# Side-chain swaps in a minibinder against a Palleronia DUF6314 protein

The target is a DUF6314 domain-containing protein from Palleronia; the sequence shown may be a single domain of it. Its site consists mostly of β-strands and their neighbouring loops, with a mixture of hydrophobic and charged side chains.

Target sequence: MTPQLEDFEGAWRLTRIVADRRDTPDANFTGSARFTPDGPVLRYVETGRLEMGETVLEAEQSHLWRMDGNRFRVCFADGRPFHSFDASVLQPEARHDCAPDLYLVRYDFTAWPAWTAEWTVTGPRKDYVATSRYSRPDR

Starting binder, 72 residues: VKLFEVFYYPLRLTFVASGNRFEIRRRKADGEAVIFQVIDGELVFVGPDYSPDERAILERAIDLLYPPEPPQ

The binder's first strand pairs with the target strand around E58. Its helix lies across target V18, L50, M52 and Y128, and its proline-rich tail reaches target F76, R80 and Y103. All structures and outcomes here are model predictions, untested by experiment. Each candidate makes its swaps in the incumbent, the best binder so far.

## 1. L65→N

L65→N is predicted to be unfavorable for binding the target. In the binder helix, L65 rests against target F29, L50 and A59, and its backbone hydrogen-bonds to Q61. The asparagine variant cannot be placed reliably, so its contacts are unknown. A polar amide probably suits this hydrophobic patch poorly. L65 stays.

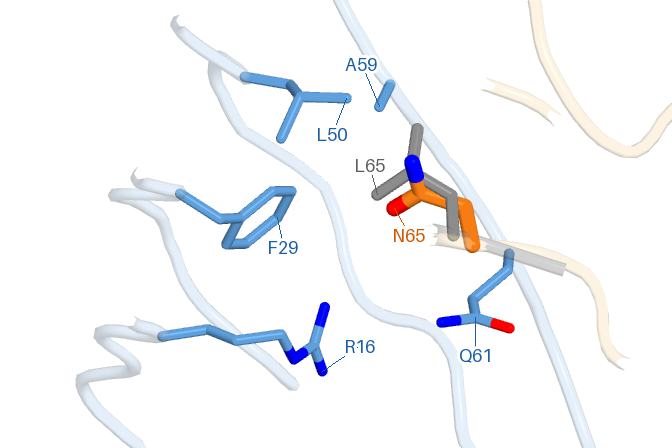
L65→N, with the old side chain in gray, the new one in orange, and target R16, F29, L50, A59 and Q61 in blue. Only one of the repeated predictions is pictured each time, with dashes for its possible hydrogen bonds; some don't hold up in repeat predictions, and the text doesn't count them.

## 2. P71→T

With P71→T, the binder is expected to bind about as well as before. Proline and threonine alike only graze target R80 from the end of the tail, which suggests little to gain or lose here. The starting design remains the incumbent.

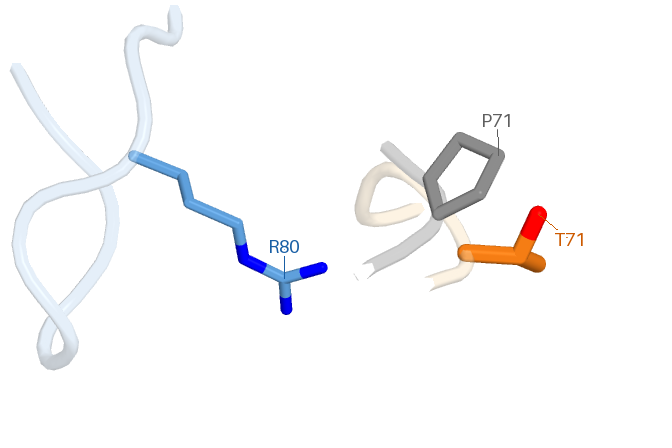
P71→T beside target R80.

## 3. T14→N

Compared with the incumbent, the T14→N variant is judged equivalent in predicted binding. This strand residue hydrogen-bonds to target E58 backbone to backbone, a link that either side chain permits. Binder F15 loses contact with target L57 at no evident cost. The swap is not kept.

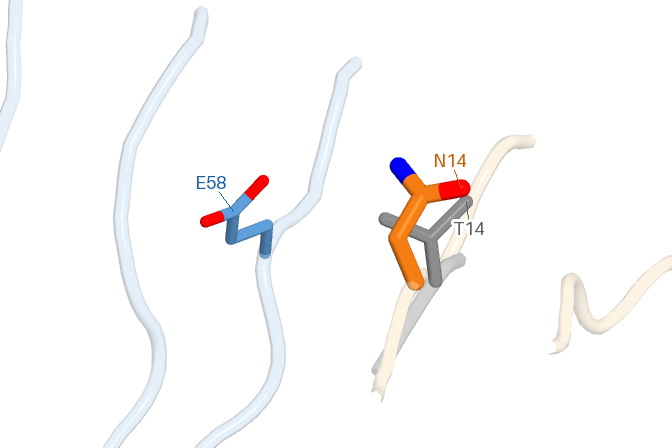
T14→N opposite target E58.

## 4. P68→E

The computed outcome of P68→E is flat for binding. Glutamate preserves the tail proline's packing against target C98 and Y103 and its backbone hydrogen bond to H96. It adds a backbone bond to target Y103 and a salt bridge with K126, but also approaches the acidic D101. That repulsion, with packing lost at binder A61, L65 and P70, may cancel the gains. P68 stays.

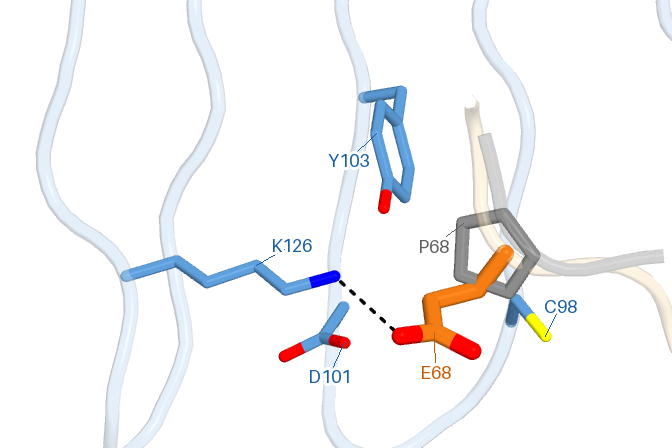
P68→E among target C98, D101, Y103 and K126.

## 5. R60→N

R60→N is modelled as unfavorable against this target. From the helix, arginine forms a salt bridge with target D20, hydrogen-bonds to T24 and the P25 backbone, and lies against M52. The variant yields no dependable bound arrangement. Asparagine, being short and neutral, presumably cannot span this network or complement its charge. R60 is retained.

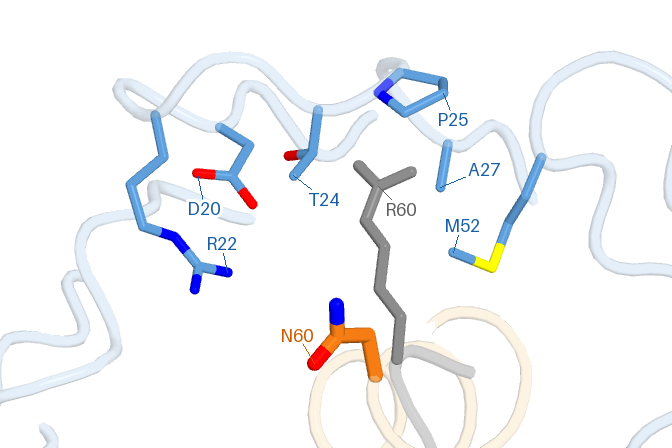
R60→N with target D20, R22, T24, P25, A27 and M52.

## 6. T14→S + F15→H

With T14→S + F15→H, the binder ends up with far better predicted binding. Locally, the strand changes little: serine keeps the backbone pairing with target E58, and histidine sits against target L57 as phenylalanine does. Further away, binder Y8 gains packing with target D78 and R80, and binder Y9 with target A77, while binder A61 and L65 give up some hydrophobic contacts.

A smaller, more polar ring may let the strand settle differently, but the contacts do not clearly explain so large a gain, and this candidate cannot separate the swaps. Both are carried forward in the new incumbent.

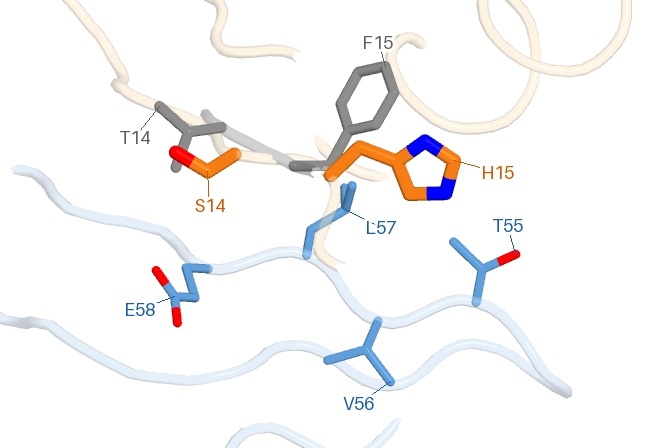
T14→S + F15→H along target T55, V56, L57 and E58.

## 7. S14→F

Set against the new incumbent, S14→F is judged equivalent in modelled binding. Phenylalanine maintains the backbone bond to target E58 and lays its ring against that residue, while binder L11 loses contact with target Q61. Extra bulk seems to offer no net benefit, and S14 stays.

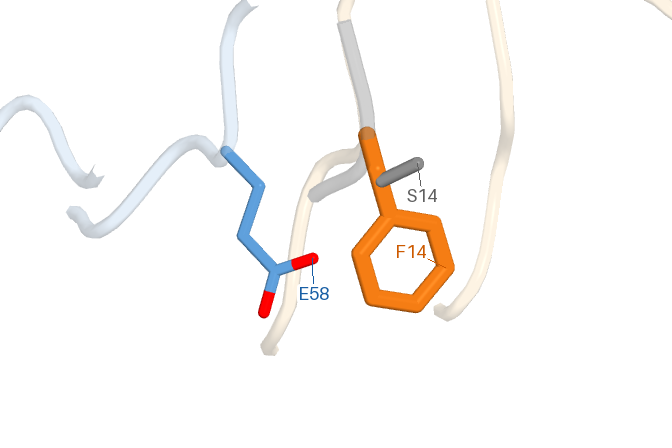
S14→F next to target E58.

## 8. P71→K

For P71→K, computed binding is flat. Neither residue holds a lasting contact with the target, so the added positive charge apparently finds no partner at this end of the tail. The incumbent is unchanged.

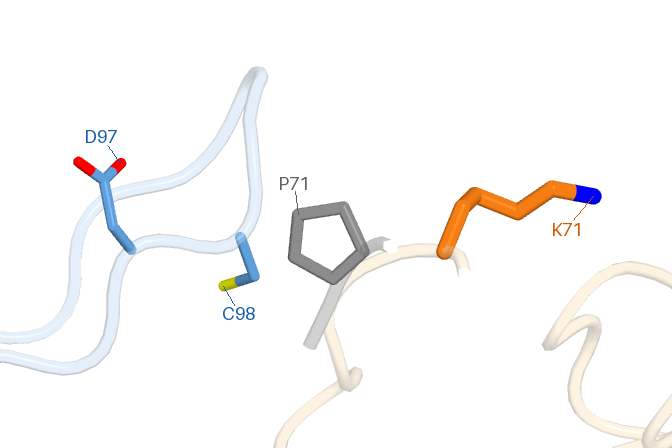
P71→K with target D97 and C98.

## 9. Y9→W

Y9→W has no predicted effect on binding to the target. In the loop preceding the binder's pairing strand, tyrosine touches target A77 and D78. Tryptophan retains only the A77 contact, and binder L11 parts from target Q61. The larger ring appears to find no additional surface and is not adopted.

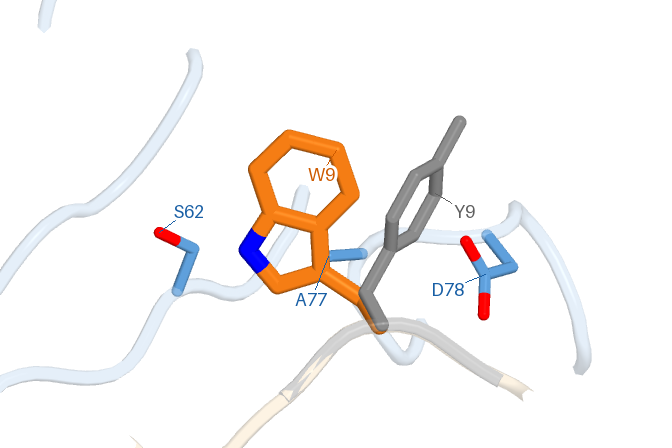
Y9→W near target S62, A77 and D78.

## 10. Y8→G

As for Y8→G, the binder is predicted to bind far worse. Tyrosine leans on target D78 and R80, whereas glycine makes no persistent contact. Binder Y9 also lets go of target A77, and the strand pairing changes: binder R12 loses its backbone bond to target E60, while binder L11 and L13 gain backbone bonds to target E58. Glycine's flexibility may unsettle the loop that aligns the strand. The swap is rejected.

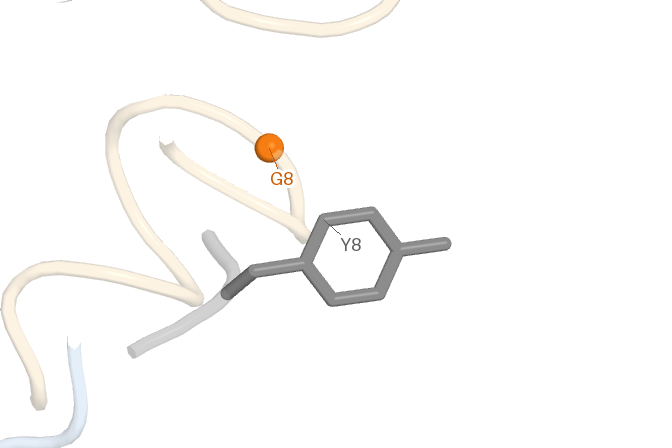
Y8→G, with the old binder overlaid on the new pose and no target residue near enough to draw.

## 11. L13→Y

Relative to the incumbent, the L13→Y variant is judged far worse in predicted binding. Leucine fits against target L57 and A59 from the pairing strand; tyrosine finds no stable contact, and the binder shifts. Binder A17 takes over that patch, binder V16 pairs with target E60, and binder Y8 and Y9 lose contacts with the target loop. The likely cause is a ring too large for leucine's space. L13 stays.

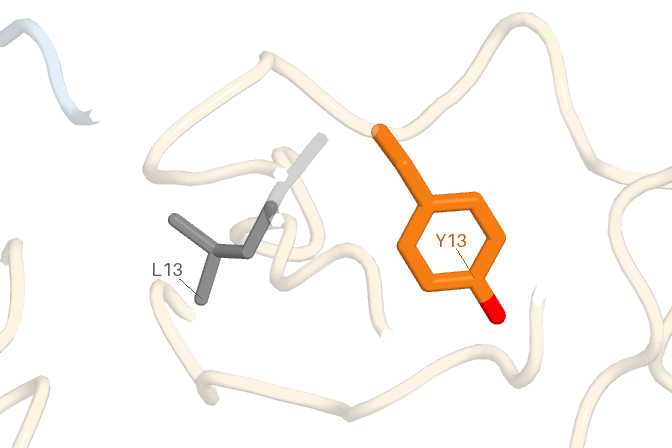
L13→Y, with the old binder superimposed on the new pose and no target residue within drawing range.

## 12. R12→L

The computed result for R12→L is flat for binding. The strand's backbone bond to target E60 survives, and the salt bridge with that glutamate gives way to simple packing. The charge pair therefore seems dispensable, at least when packing replaces it. The incumbent keeps R12.

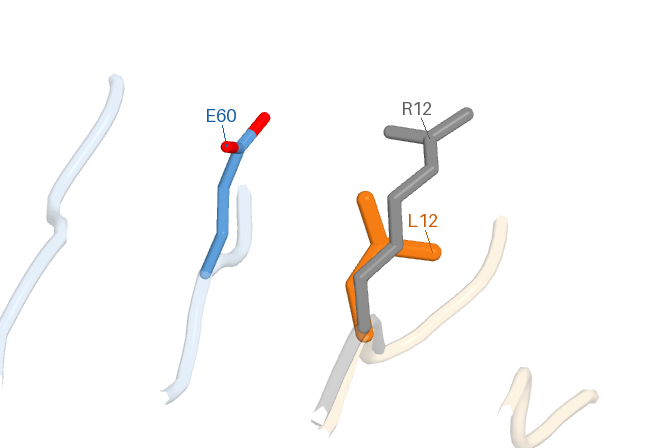
R12→L opposite target E60.

## 13. L65→V

L65→V is predicted to be strongly unfavorable. Valine retains both the contact with target L50 and the backbone bond to Q61, and binder A61 gains packing with target M52, so the contacts do not explain the drop. Valine is shorter than leucine and, being β-branched, less suited to a helix. Like asparagine, it may fill this spot poorly. L65 is retained.

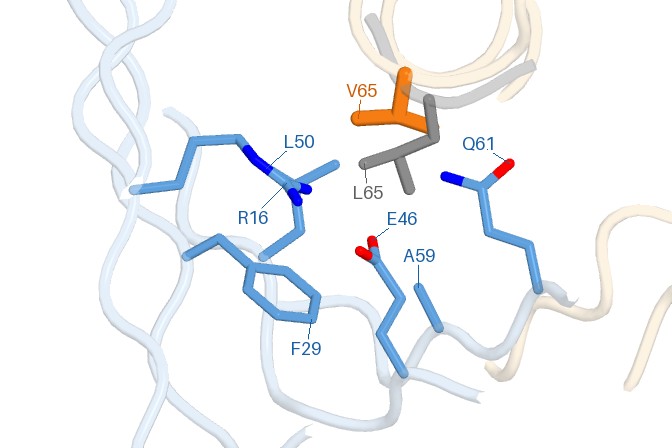
L65→V among target R16, F29, E46, L50, A59 and Q61.

## 14. E69→Y

With E69→Y, the binder is modelled to bind about as well as before. Both side chains lie against target F76 and R80 from the tail. Tyrosine gives up the salt bridge with R80 but adds packing with target D78, plausibly an even trade. E69 stays.

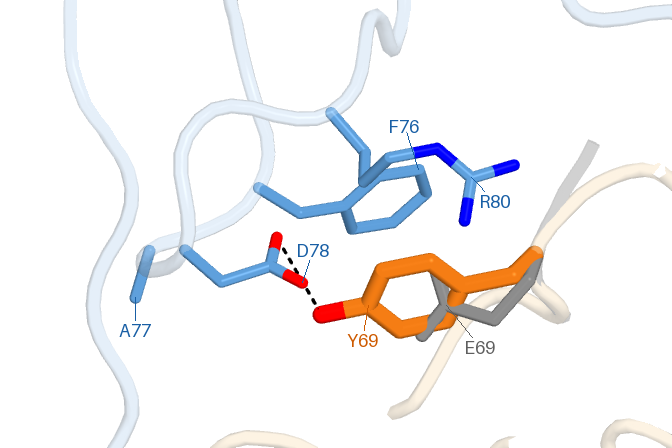
E69→Y beside target F76, A77, D78 and R80.

## 15. R12→P + E69→R

Against the incumbent, the R12→P + E69→R variant is judged worse in computed binding. Proline, which has no backbone NH to donate, still touches target E60 but loses both the backbone bond and the salt bridge. In the tail, arginine keeps the packing with target F76 and R80 and bridges to D78 instead of R80.

New contacts elsewhere, including binder V16 with target R49, do not make up the difference. Broken strand pairing is the likelier cause, since the tolerated R12→L preserves it, but neither swap is tested alone. Neither is kept.

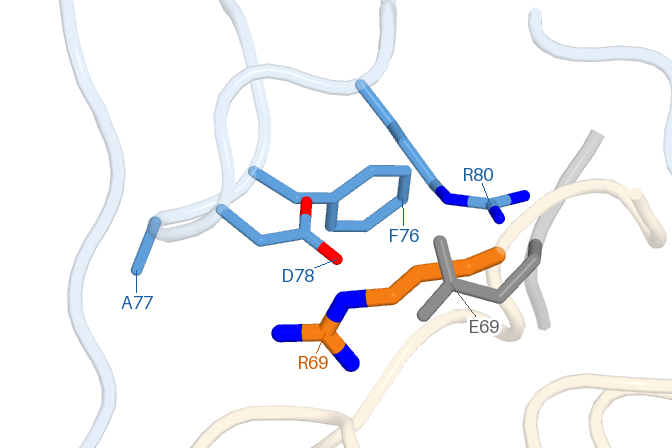
The E69→R swap with target F76, A77, D78 and R80.

## 16. Y8→D

The computed outcome of Y8→D is positive for binding. Tyrosine's packing against target D78 and R80 disappears, and aspartate only brushes D78, while neighbouring binder F7 comes to rest on target R80.

The ring at position 8 is thus not required, which points to loop flexibility as glycine's problem. Aspartate may support a loop shape that presents F7, or benefit from the positive charge of target R80, although no salt bridge appears. This candidate becomes the incumbent.

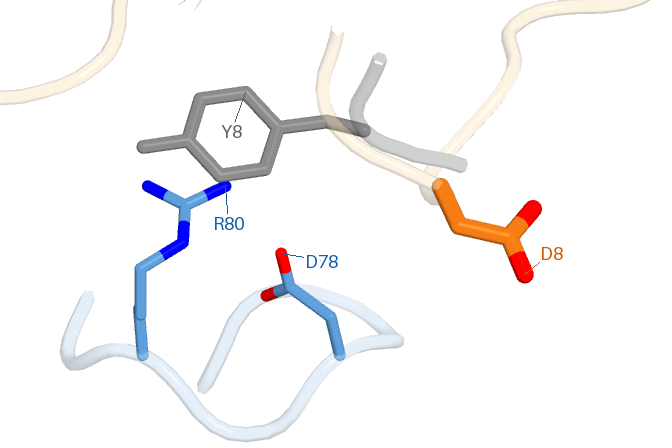
Y8→D near target D78 and R80.

## 17. P67→Y

P67→Y shows no effect on predicted binding. The tail proline contacts target F76 and F82; tyrosine leaves F76, keeps F82 and reaches Y103 and W119. Binder D63 gains a salt bridge with target K126, while binder P70 loses target C98. This aromatic patch seems to accept either ring, and P67 stays.

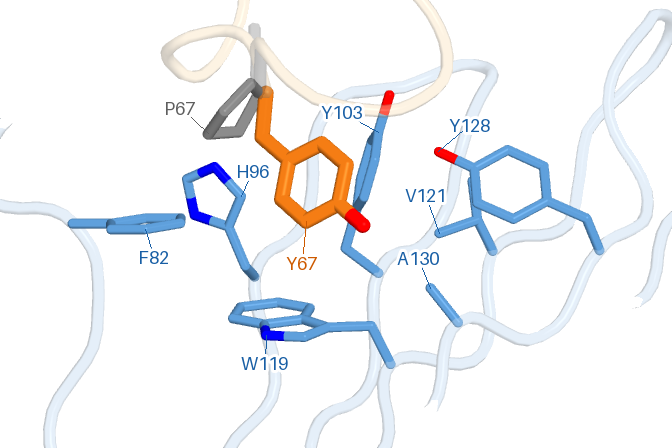
P67→Y amid target residues including F82, H96, Y103, W119 and Y128.

## 18. Y9→N

As for Y9→N, the binder ends up with better predicted binding. Asparagine keeps tyrosine's contacts with target F76 and A77, drops the one with D78, and hydrogen-bonds to the A77 backbone. A compact amide plausibly suits this loop's backbone better than a large ring.

Elsewhere, binder L64 gains a backbone bond to target Y128, though the tail sheds some packing and binder R26 nears the similarly charged target K126. The swap is carried forward.

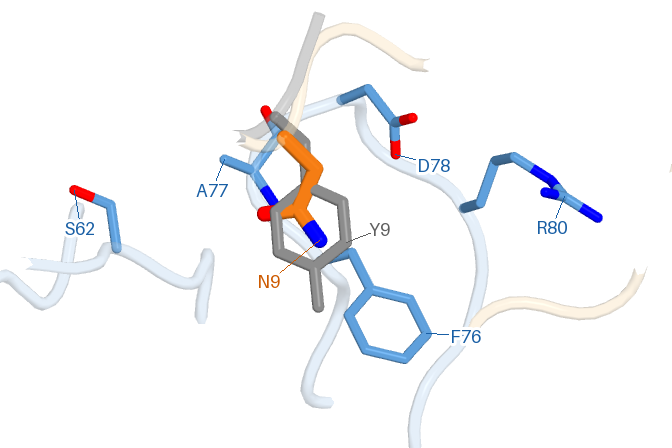
Y9→N with target S62, F76, A77, D78 and R80.

## 19. S14→T

Compared with the incumbent, S14→T is judged equivalent in predicted binding. Restoring the starting threonine preserves the backbone bond to target E58, and binder V16 picks up contact with target L57. This suggests that F15→H supplies most of the gain in candidate 6, although the binder loop now differs. S14 stays.

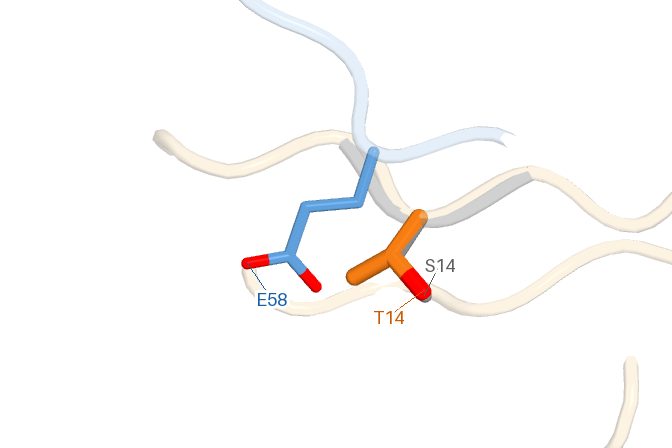
S14→T alongside target E58.

## The best design and what the target wants

The best design is candidate 18, which carries Y8→D + Y9→N + T14→S + F15→H. It is predicted to bind far better than the start, and its interface is modelled with confidence.

Final binder: VKLFEVFDNPLRLSHVASGNRFEIRRRKADGEAVIFQVIDGELVFVGPDYSPDERAILERAIDLLYPPEPPQ

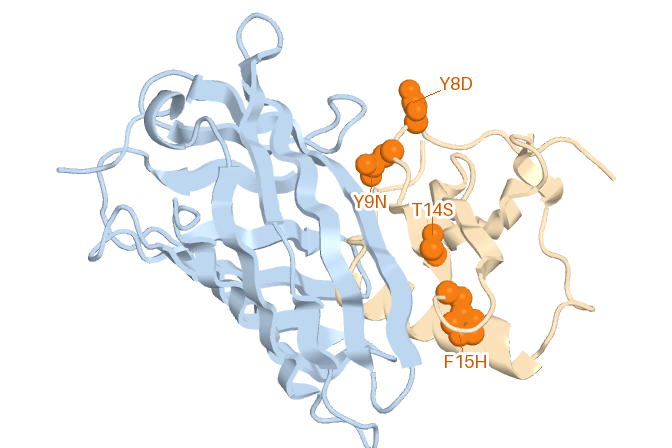
The final complex, with the target in pale blue, the binder in pale orange, and side chains that differ from the start as orange spheres.

The predictions favor a binder strand whose positions 12, 14 and 16 pair through the backbone with target E60, E58 and V56. Side chains at 12 and 14 can vary, though proline at 12 is suspect. Beside target L57 and A59, binder position 13 does far better with leucine than with bulky tyrosine, and histidine appears preferable to phenylalanine at 15.

On the binder helix, the models favor a long, positive arginine at 60 for target D20, T24 and P25, and a hydrophobic leucine at 65 against target L50. Asparagine at either position, or valine at 65, lowers predicted binding.

In the binder loop facing target F76 to R80, small polar residues are favored: aspartate at 8, where glycine is best avoided, and asparagine at 9 to bond with the target backbone. The tail covers an aromatic surface but tolerates the single swaps tried at 67, 68, 69 and 71. Extra contacts there bring no predicted gain, so the models put the priority on the strand, the loop before it and the helix anchors.